# Editing a minibinder against aldose 1-epimerase

Target, aldose 1-epimerase: MSYEQEFMKEFEAWVNTQIMINDMAHKESQKVYEEDQDERAKDAMIRYESRLDAYQFLLGKFENFKVGKGFHDLPEGLFGERNY

Starting binder: MTEKEEEALAKAVKSFFVSFLEELAESIKSPEDREYVKKKIEVFRNSPLDPEEVPKLFDEAIDLIVSQ

A model of the two together, with the target as the first chain:
Amino acid sequence: MSYEQEFMKEFEAWVNTQIMINDMAHKESQKVYEEDQDERAKDAMIRYESRLDAYQFLLGKFENFKVGKGFHDLPEGLFGERNY
Amino acid sequence: MTEKEEEALAKAVKSFFVSFLEELAESIKSPEDREYVKKKIEVFRNSPLDPEEVPKLFDEAIDLIVSQ
């Protein structure tokens, strides 16, 4: 696996970790807001939701890139397989 | 993979990440924050792909977008 391929693997893992962290934080903030009507919990809930949306968008764009949009210079067998 | 194919991959990967980061920067409303991020993108453009530093730049840009 080339350095660039390893970098992309690590970046994807990082993005998935951010999605998991922000999803958990969003759910927890939502629960606290619903139970306590705490305005700070509401602000946190909105912030974590916005972060989650951003990272999910990032993951989607990254997945599109992996299936060939930025790898047209590679041999056949798009992205990561090194069939050639 | 030939050396030329590896160089092409490296350029494609860098170009994708630069383009995405610039798109994020354009979503930052504060001109000062946007300029700050754009300067860091230029440093990244001329730097190796660093698996620790690139995520930090994305997170920083996203934080600035979300906080506005």

All structures, and all effects of edits on binding, are computed rather than measured.

## Mutant 1

On the starting binder, the first template, Glu5→Met with Phe16→Leu is computed to be unfavorable. Both edits lie in helix 1. Position 5 loses target Pro75, while position 16 keeps target Phe65 but trades Lys61 and Phe62 for Phe71. Either loss could matter.

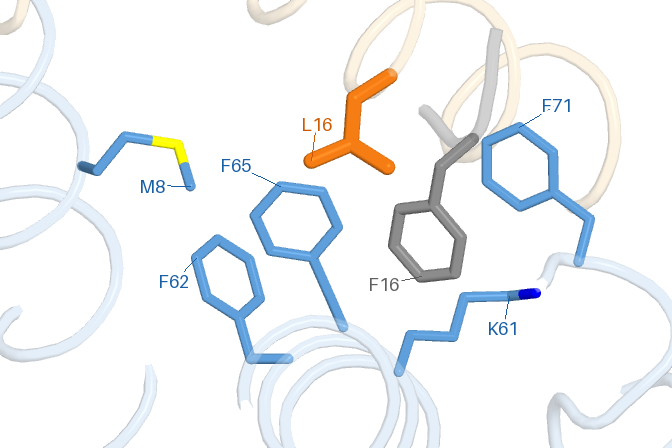
Phe16→Leu near target Lys61, Phe62, Phe65 and Phe71, with the old side chain gray, the new orange and target residues blue. Dashes in these pictures mark polar contacts in a single prediction; the discussion ignores those that don't recur across predictions.

## Mutant 2

Phe16→Leu with Phe20→Val is predicted to be neutral, and the template stays. Leu16 exchanges target Lys61 for Phe71, and the shorter Val20 no longer reaches target Leu58. Binder Glu23 and Leu24 now meet target Phe57, perhaps compensating for the missing rings.

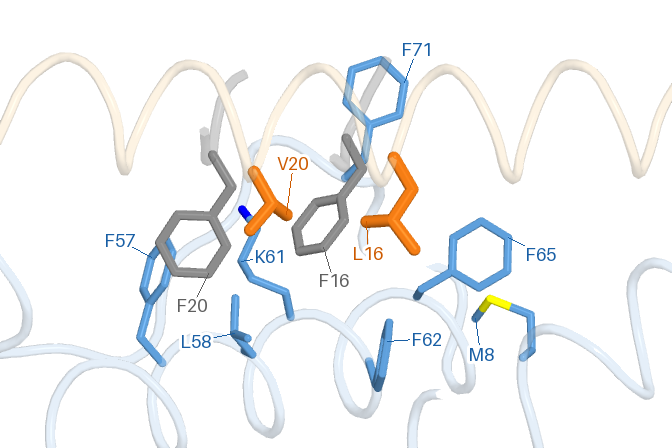
Phe16→Leu and Phe20→Val beside target Phe57, Leu58, Lys61, Phe62 and Phe65.

## Mutant 3

Ala12→Lys with Pro55→Gln gives a predicted gain. Lysine's long chain lies against target Phe65, which alanine only grazes, while Gln55 in helix 3 keeps proline's contact with target Trp14. Binder Phe16, Ser19 and Phe20 all pick up target Phe71, which may outweigh the loss of target Pro75 by binder Glu5. Both edits enter the template.

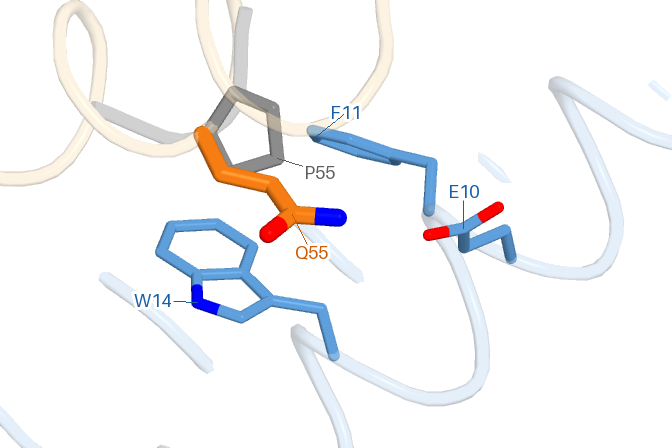
Pro55→Gln beside target Glu10, Phe11 and Trp14.

## Mutant 4

With Glu6→Thr and Gln55→Met, the modelled interaction gets much weaker. Thr6 removes a negative charge near target Glu4, along with most of that contact. Met55 spreads from target Trp14 onto Glu10 and Phe11, but binder Phe20 and Glu23 lose target Phe71. Extra packing on helix 3 may come at helix 1's expense.

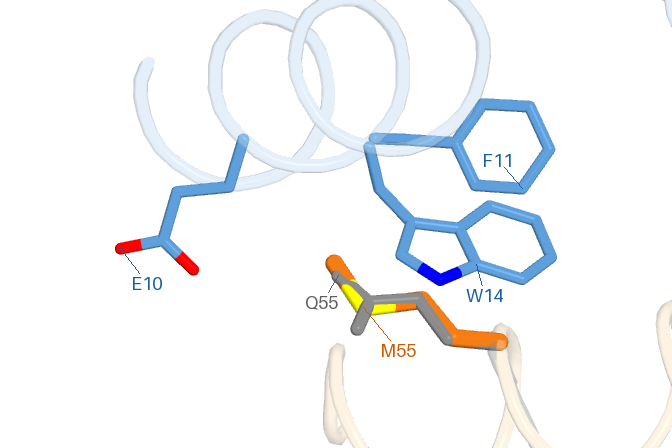
Gln55→Met beside target Glu10, Phe11 and Trp14.

## Mutant 5

Lys12→Leu with Ile62→Met is predicted to be strongly deleterious. Position 12 moves from target Phe65 to Leu78, and position 62 in helix 3 swaps target Tyr55 for Arg51. Binder Phe16, Ser19 and Phe20 also release target Phe71, so poorer coverage of the target's rings is a plausible cause.

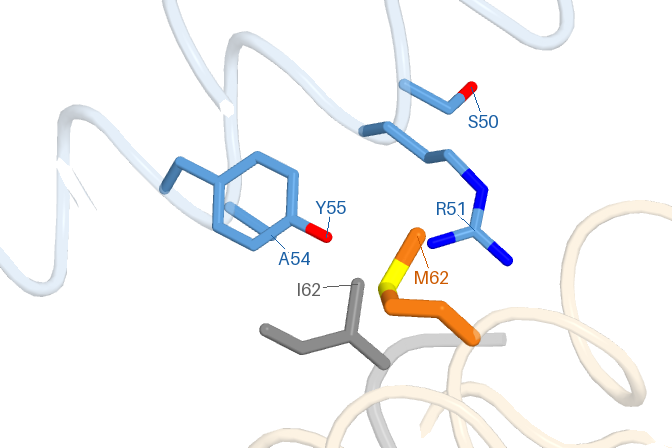
Ile62→Met near target Arg51, Ala54 and Tyr55.

## Mutant 6

Ala10→Gln and Phe17→Tyr bring a large predicted loss. Position 10 still meets target Glu4. Tyr17 keeps target Phe7 and Phe11 but exchanges Phe62 for Met8, and binder Val13 loses target Phe65. The added hydroxyl may be hard to accommodate among these nonpolar side chains.

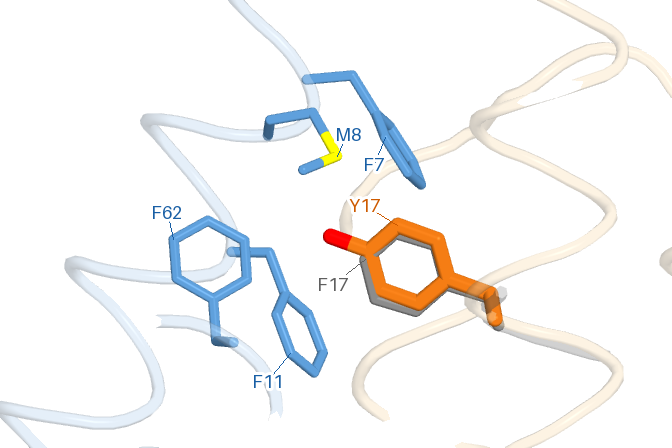
Phe17→Tyr among target Phe7, Met8, Phe11 and Phe62.

## Mutant 7

Phe16→Tyr with Pro51→Trp is computed to be highly unfavorable. Tyr16 retains target Phe65 but gives up Lys61, Phe62 and Phe71. Trp51 in helix 3 adds target Phe11 and Trp14 to proline's contacts, while binder Lys12 and Val13 leave target Phe65. Either the hydroxyl or the bulky indole could unsettle helix 1.

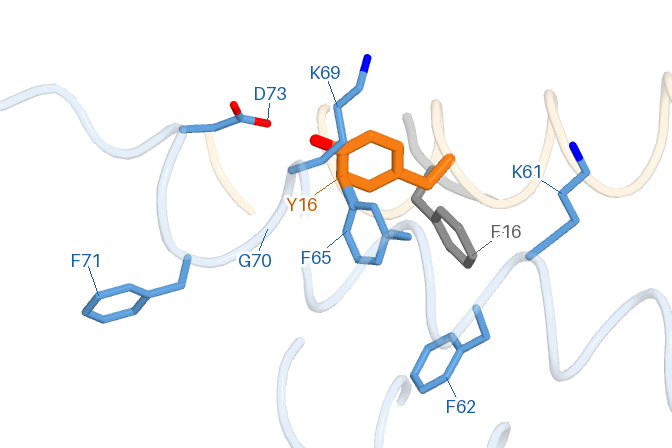
Phe16→Tyr near target Lys61, Phe62, Phe65 and Phe71.

## Mutant 8

Lys12→Ala with Asp59→Ser leaves predicted binding about level, and neither edit is kept. Ala12 only brushes target Phe65. Ser59 in helix 3 forfeits aspartate's salt bridge to target Arg51, its hydrogen bond to Tyr55 and most of its contact with Trp14. These polar bonds appear dispensable here, possibly because water can replace them.

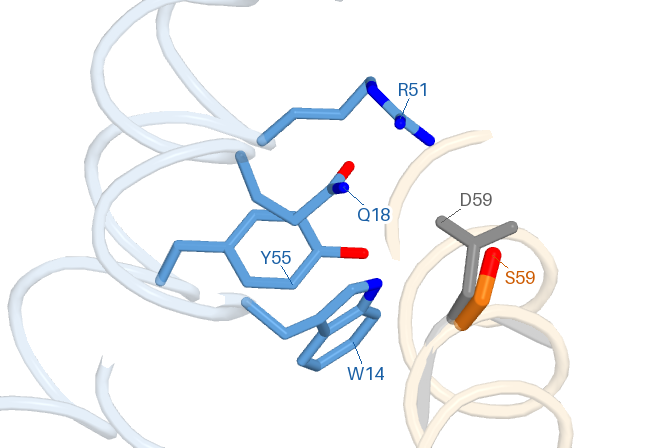
Asp59→Ser near target Trp14, Arg51 and Tyr55.

## Mutant 9

Phe17→Arg and Phe58→Asn make the modelled interaction far weaker. In the template, Phe17 rests against target Phe7, Phe11 and Phe62, and binder Phe58 against target Phe11, Trp14 and Leu58. The mutant cannot be placed reliably, so its contacts are unknown. Charged and polar groups probably suit this hydrophobic patch poorly.

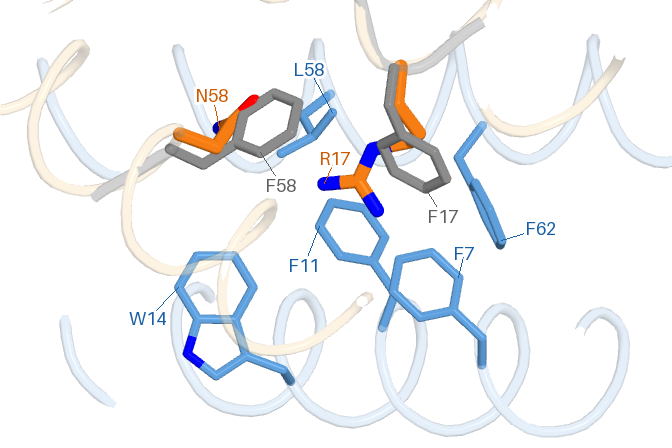
Phe17→Arg and Phe58→Asn laid onto the template's pose, with target Phe7, Phe11, Trp14, Leu58 and Phe62.

## Mutant 10

For Phe20→Leu with Gln55→Ile, the predicted loss is large. Leu20 holds target Phe57, Leu58 and Lys61 but misses Phe71. Ile55 stays on target Trp14, yet nearby binder Val54 and Asp59 lose target Phe11 and Trp14, respectively. Leucine's shorter reach or isoleucine's branching may loosen the fit.

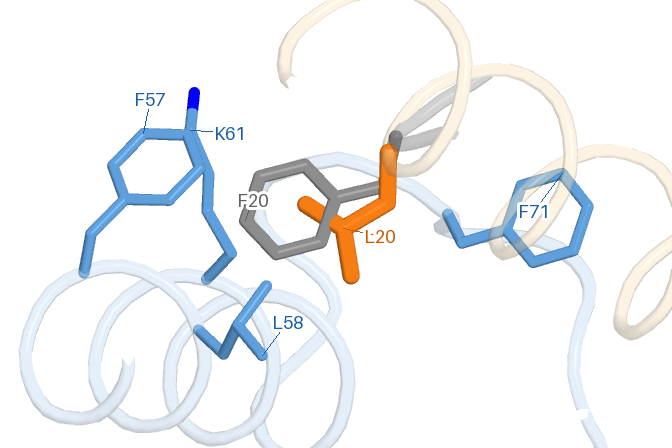
Phe20→Leu near target Phe57, Leu58, Lys61 and Phe71.

## Mutant 11

Lys12→Glu with Asp50→Glu is predicted to be deleterious. Position 12 still lies on target Phe65, loop position 50 still skims target Tyr3 and Phe7, and binder Glu23 gains a salt bridge to target Lys61. These contacts do not explain the decline.

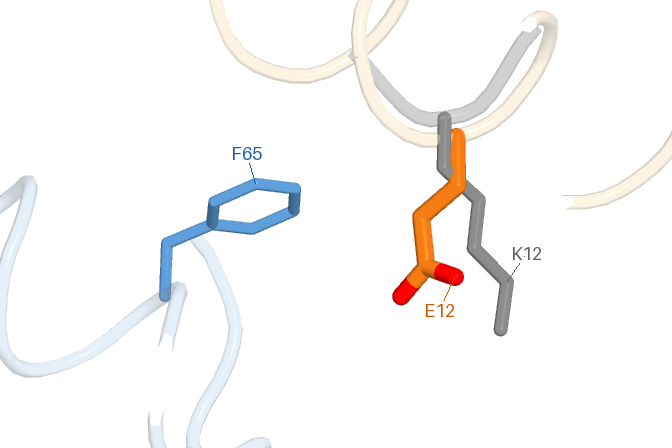
Lys12→Glu beside target Phe65.

## Mutant 12

Met1→Ile with Phe17→Tyr is computed to be very unfavorable. Position 1 loses only glancing contacts with target Ser2 and Gln5. As in mutant 6, Tyr17 misses target Phe62 and binder Val13 leaves target Phe65. The recurrence with a different partner edit casts suspicion on the tyrosine, without isolating it.

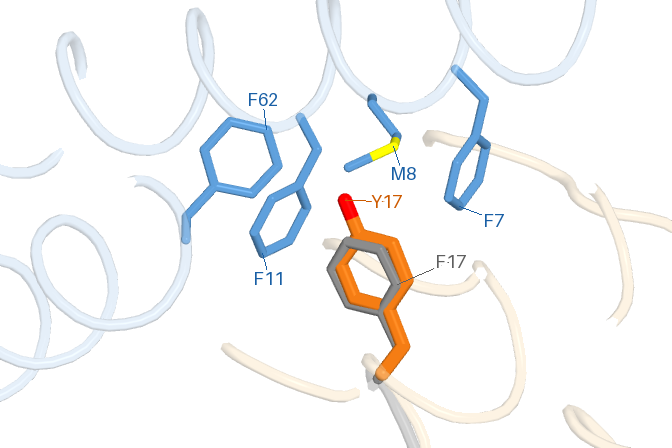
Phe17→Tyr beside target Phe7, Met8, Phe11 and Phe62.

## Mutant 13

Leu9→Phe and Asp63→Glu weaken the modelled interaction. Phe9 in helix 1 keeps target Glu4 and adds Gln5, while the longer Glu63 in helix 3 preserves the salt bridge to target Arg51. The contacts offer no clear cause.

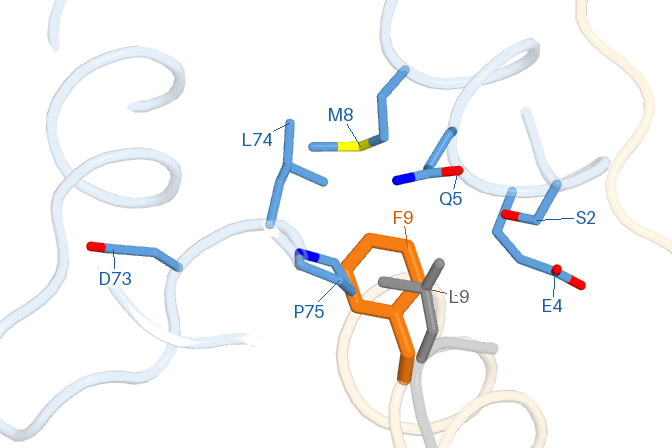
Leu9→Phe near target Glu4, Gln5 and Met8.

## Mutant 14

Val13→Leu with Phe17→Leu is predicted to be beneficial. Leu13 keeps target Phe7, Met8 and Phe65 and extends to Glu4. One helical turn away, Leu17 retains target Phe7 and Phe11 but drops Phe62. Enlarging one side chain while shrinking its neighbor may improve their joint fit. Binder Met1 also settles on target Gln5, and binder Glu6 no longer holds its charge close to target Glu4. Both edits join the template.

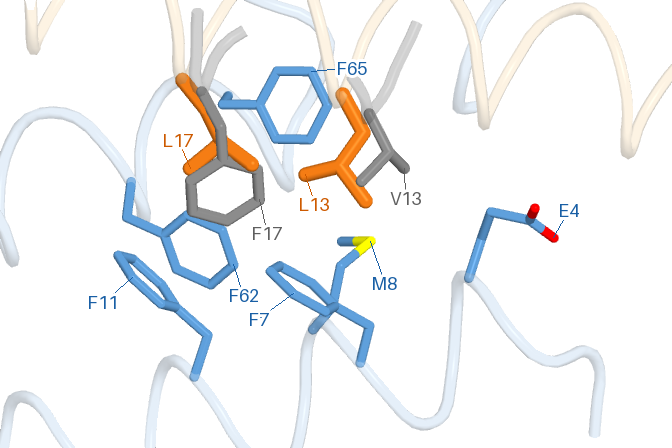
Val13→Leu and Phe17→Leu among target Glu4, Phe7, Met8, Phe11, Phe62 and Phe65.

## Mutant 15

Met1→Lys with Leu17→Phe produces a predicted loss. Lys1 lets go of target Gln5. The restored Phe17 regains target Phe62, but binder Leu13 loses target Phe7, and binder Glu6 again approaches the like-charged target Glu4. The ring may crowd Leu13, though the terminal edit could also contribute.

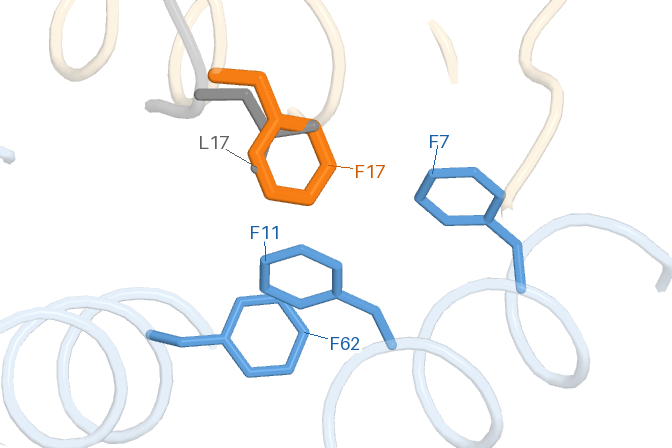
Leu17→Phe beside target Phe7, Phe11 and Phe62.

## Mutant 16

The loop edits Leu49→Tyr and Asp50→Asn are computed to be unfavorable. Tyr49 leans on target Tyr3 and Phe7 but lacks the backbone hydrogen bond that leucine makes to Tyr3. Binder Asn50 remains peripheral. The added ring contact may not repay the lost bond.

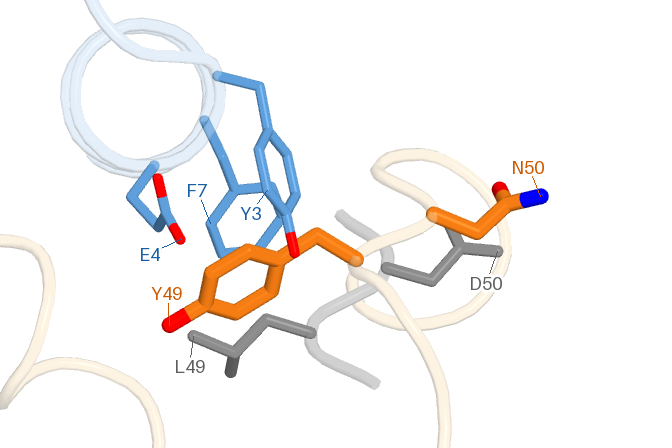
Leu49→Tyr and Asp50→Asn near target Tyr3, Glu4 and Phe7.

## Mutant 17

After Glu6→Met and Phe16→Val, the modelled interaction is much weaker. Position 6 leaves target Ser2. Val16 keeps target Phe65 but loses Lys61, Phe62 and Phe71. The binder shifts, and its Phe20 comes off target Phe57. Valine is probably too short to span this site.

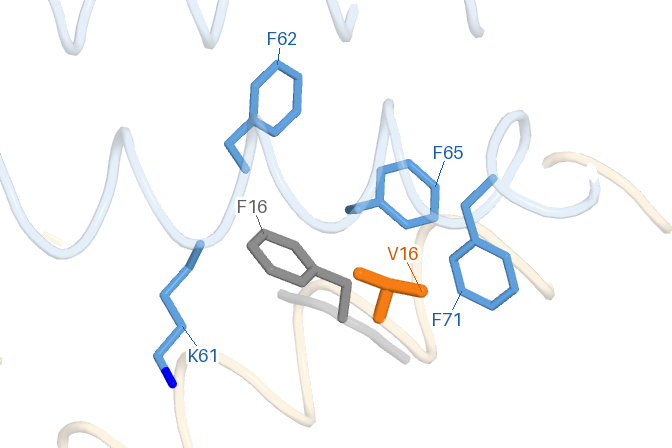
Phe16→Val near target Lys61, Phe62, Phe65 and Phe71.

## Mutant 18

Phe16→Leu with Gln55→Trp is predicted to be severely deleterious. The edits replace a ring lying on target Lys61, Phe62, Phe65 and Phe71 and a glutamine on target Trp14. No dependable binding arrangement emerges to reveal new contacts. Since mutant 2 tolerates Leu16, tryptophan's bulk is a suspect, although the template differs.

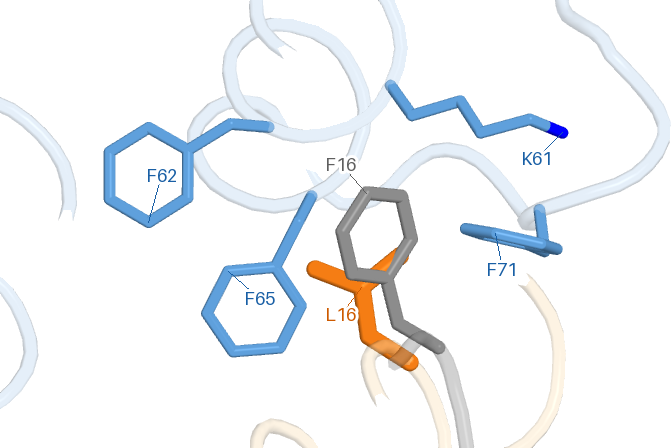
Phe16→Leu beside target Lys61, Phe62, Phe65 and Phe71.

## Final design and predicted preferences

The best design overall is mutant 14. It carries Ala12→Lys, Val13→Leu, Phe17→Leu and Pro55→Gln, and is predicted to bind better than the start, with a confidently modelled interface.

Final binder: MTEKEEEALAKKLKSFLVSFLEELAESIKSPEDREYVKKKIEVFRNSPLDPEEVQKLFDEAIDLIVSQ

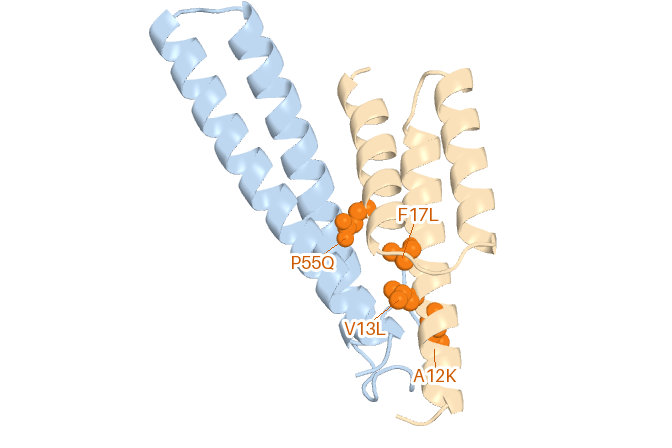
The final complex, with the target pale blue, the binder pale orange and side chains that differ from the start as orange spheres.

The predictions favor a hydrophobic face matched to the target's aromatic surface, though paired edits leave individual contributions uncertain. On helix 1, binder Leu13 and Leu17 cover target Phe7, Met8 and Phe11. Binder Phe16 and Phe20 span target Phe57, Leu58, Lys61, Phe62, Phe65 and Phe71, although the Leu16/Val20 pair is tolerated in the starting binder. Lys12 on the same helix adds contact with target Phe65.

On helix 3, the favored design places aromatic Phe58 against target Phe11, Trp14 and Leu58, aliphatic Ile62 against target Ala54 and Tyr55, and polar Gln55 beside target Trp14. Binder Leu49 supplies a backbone hydrogen bond to target Tyr3. Binder Asp63 pairs with target Arg51, while the bridge from binder Asp59 seems optional.

The binder changes to avoid are chiefly those accompanying large predicted losses: tyrosine at 16 or 17, valine at 16, charged or polar groups at 17 and 58, and methionine, isoleucine or tryptophan at 55.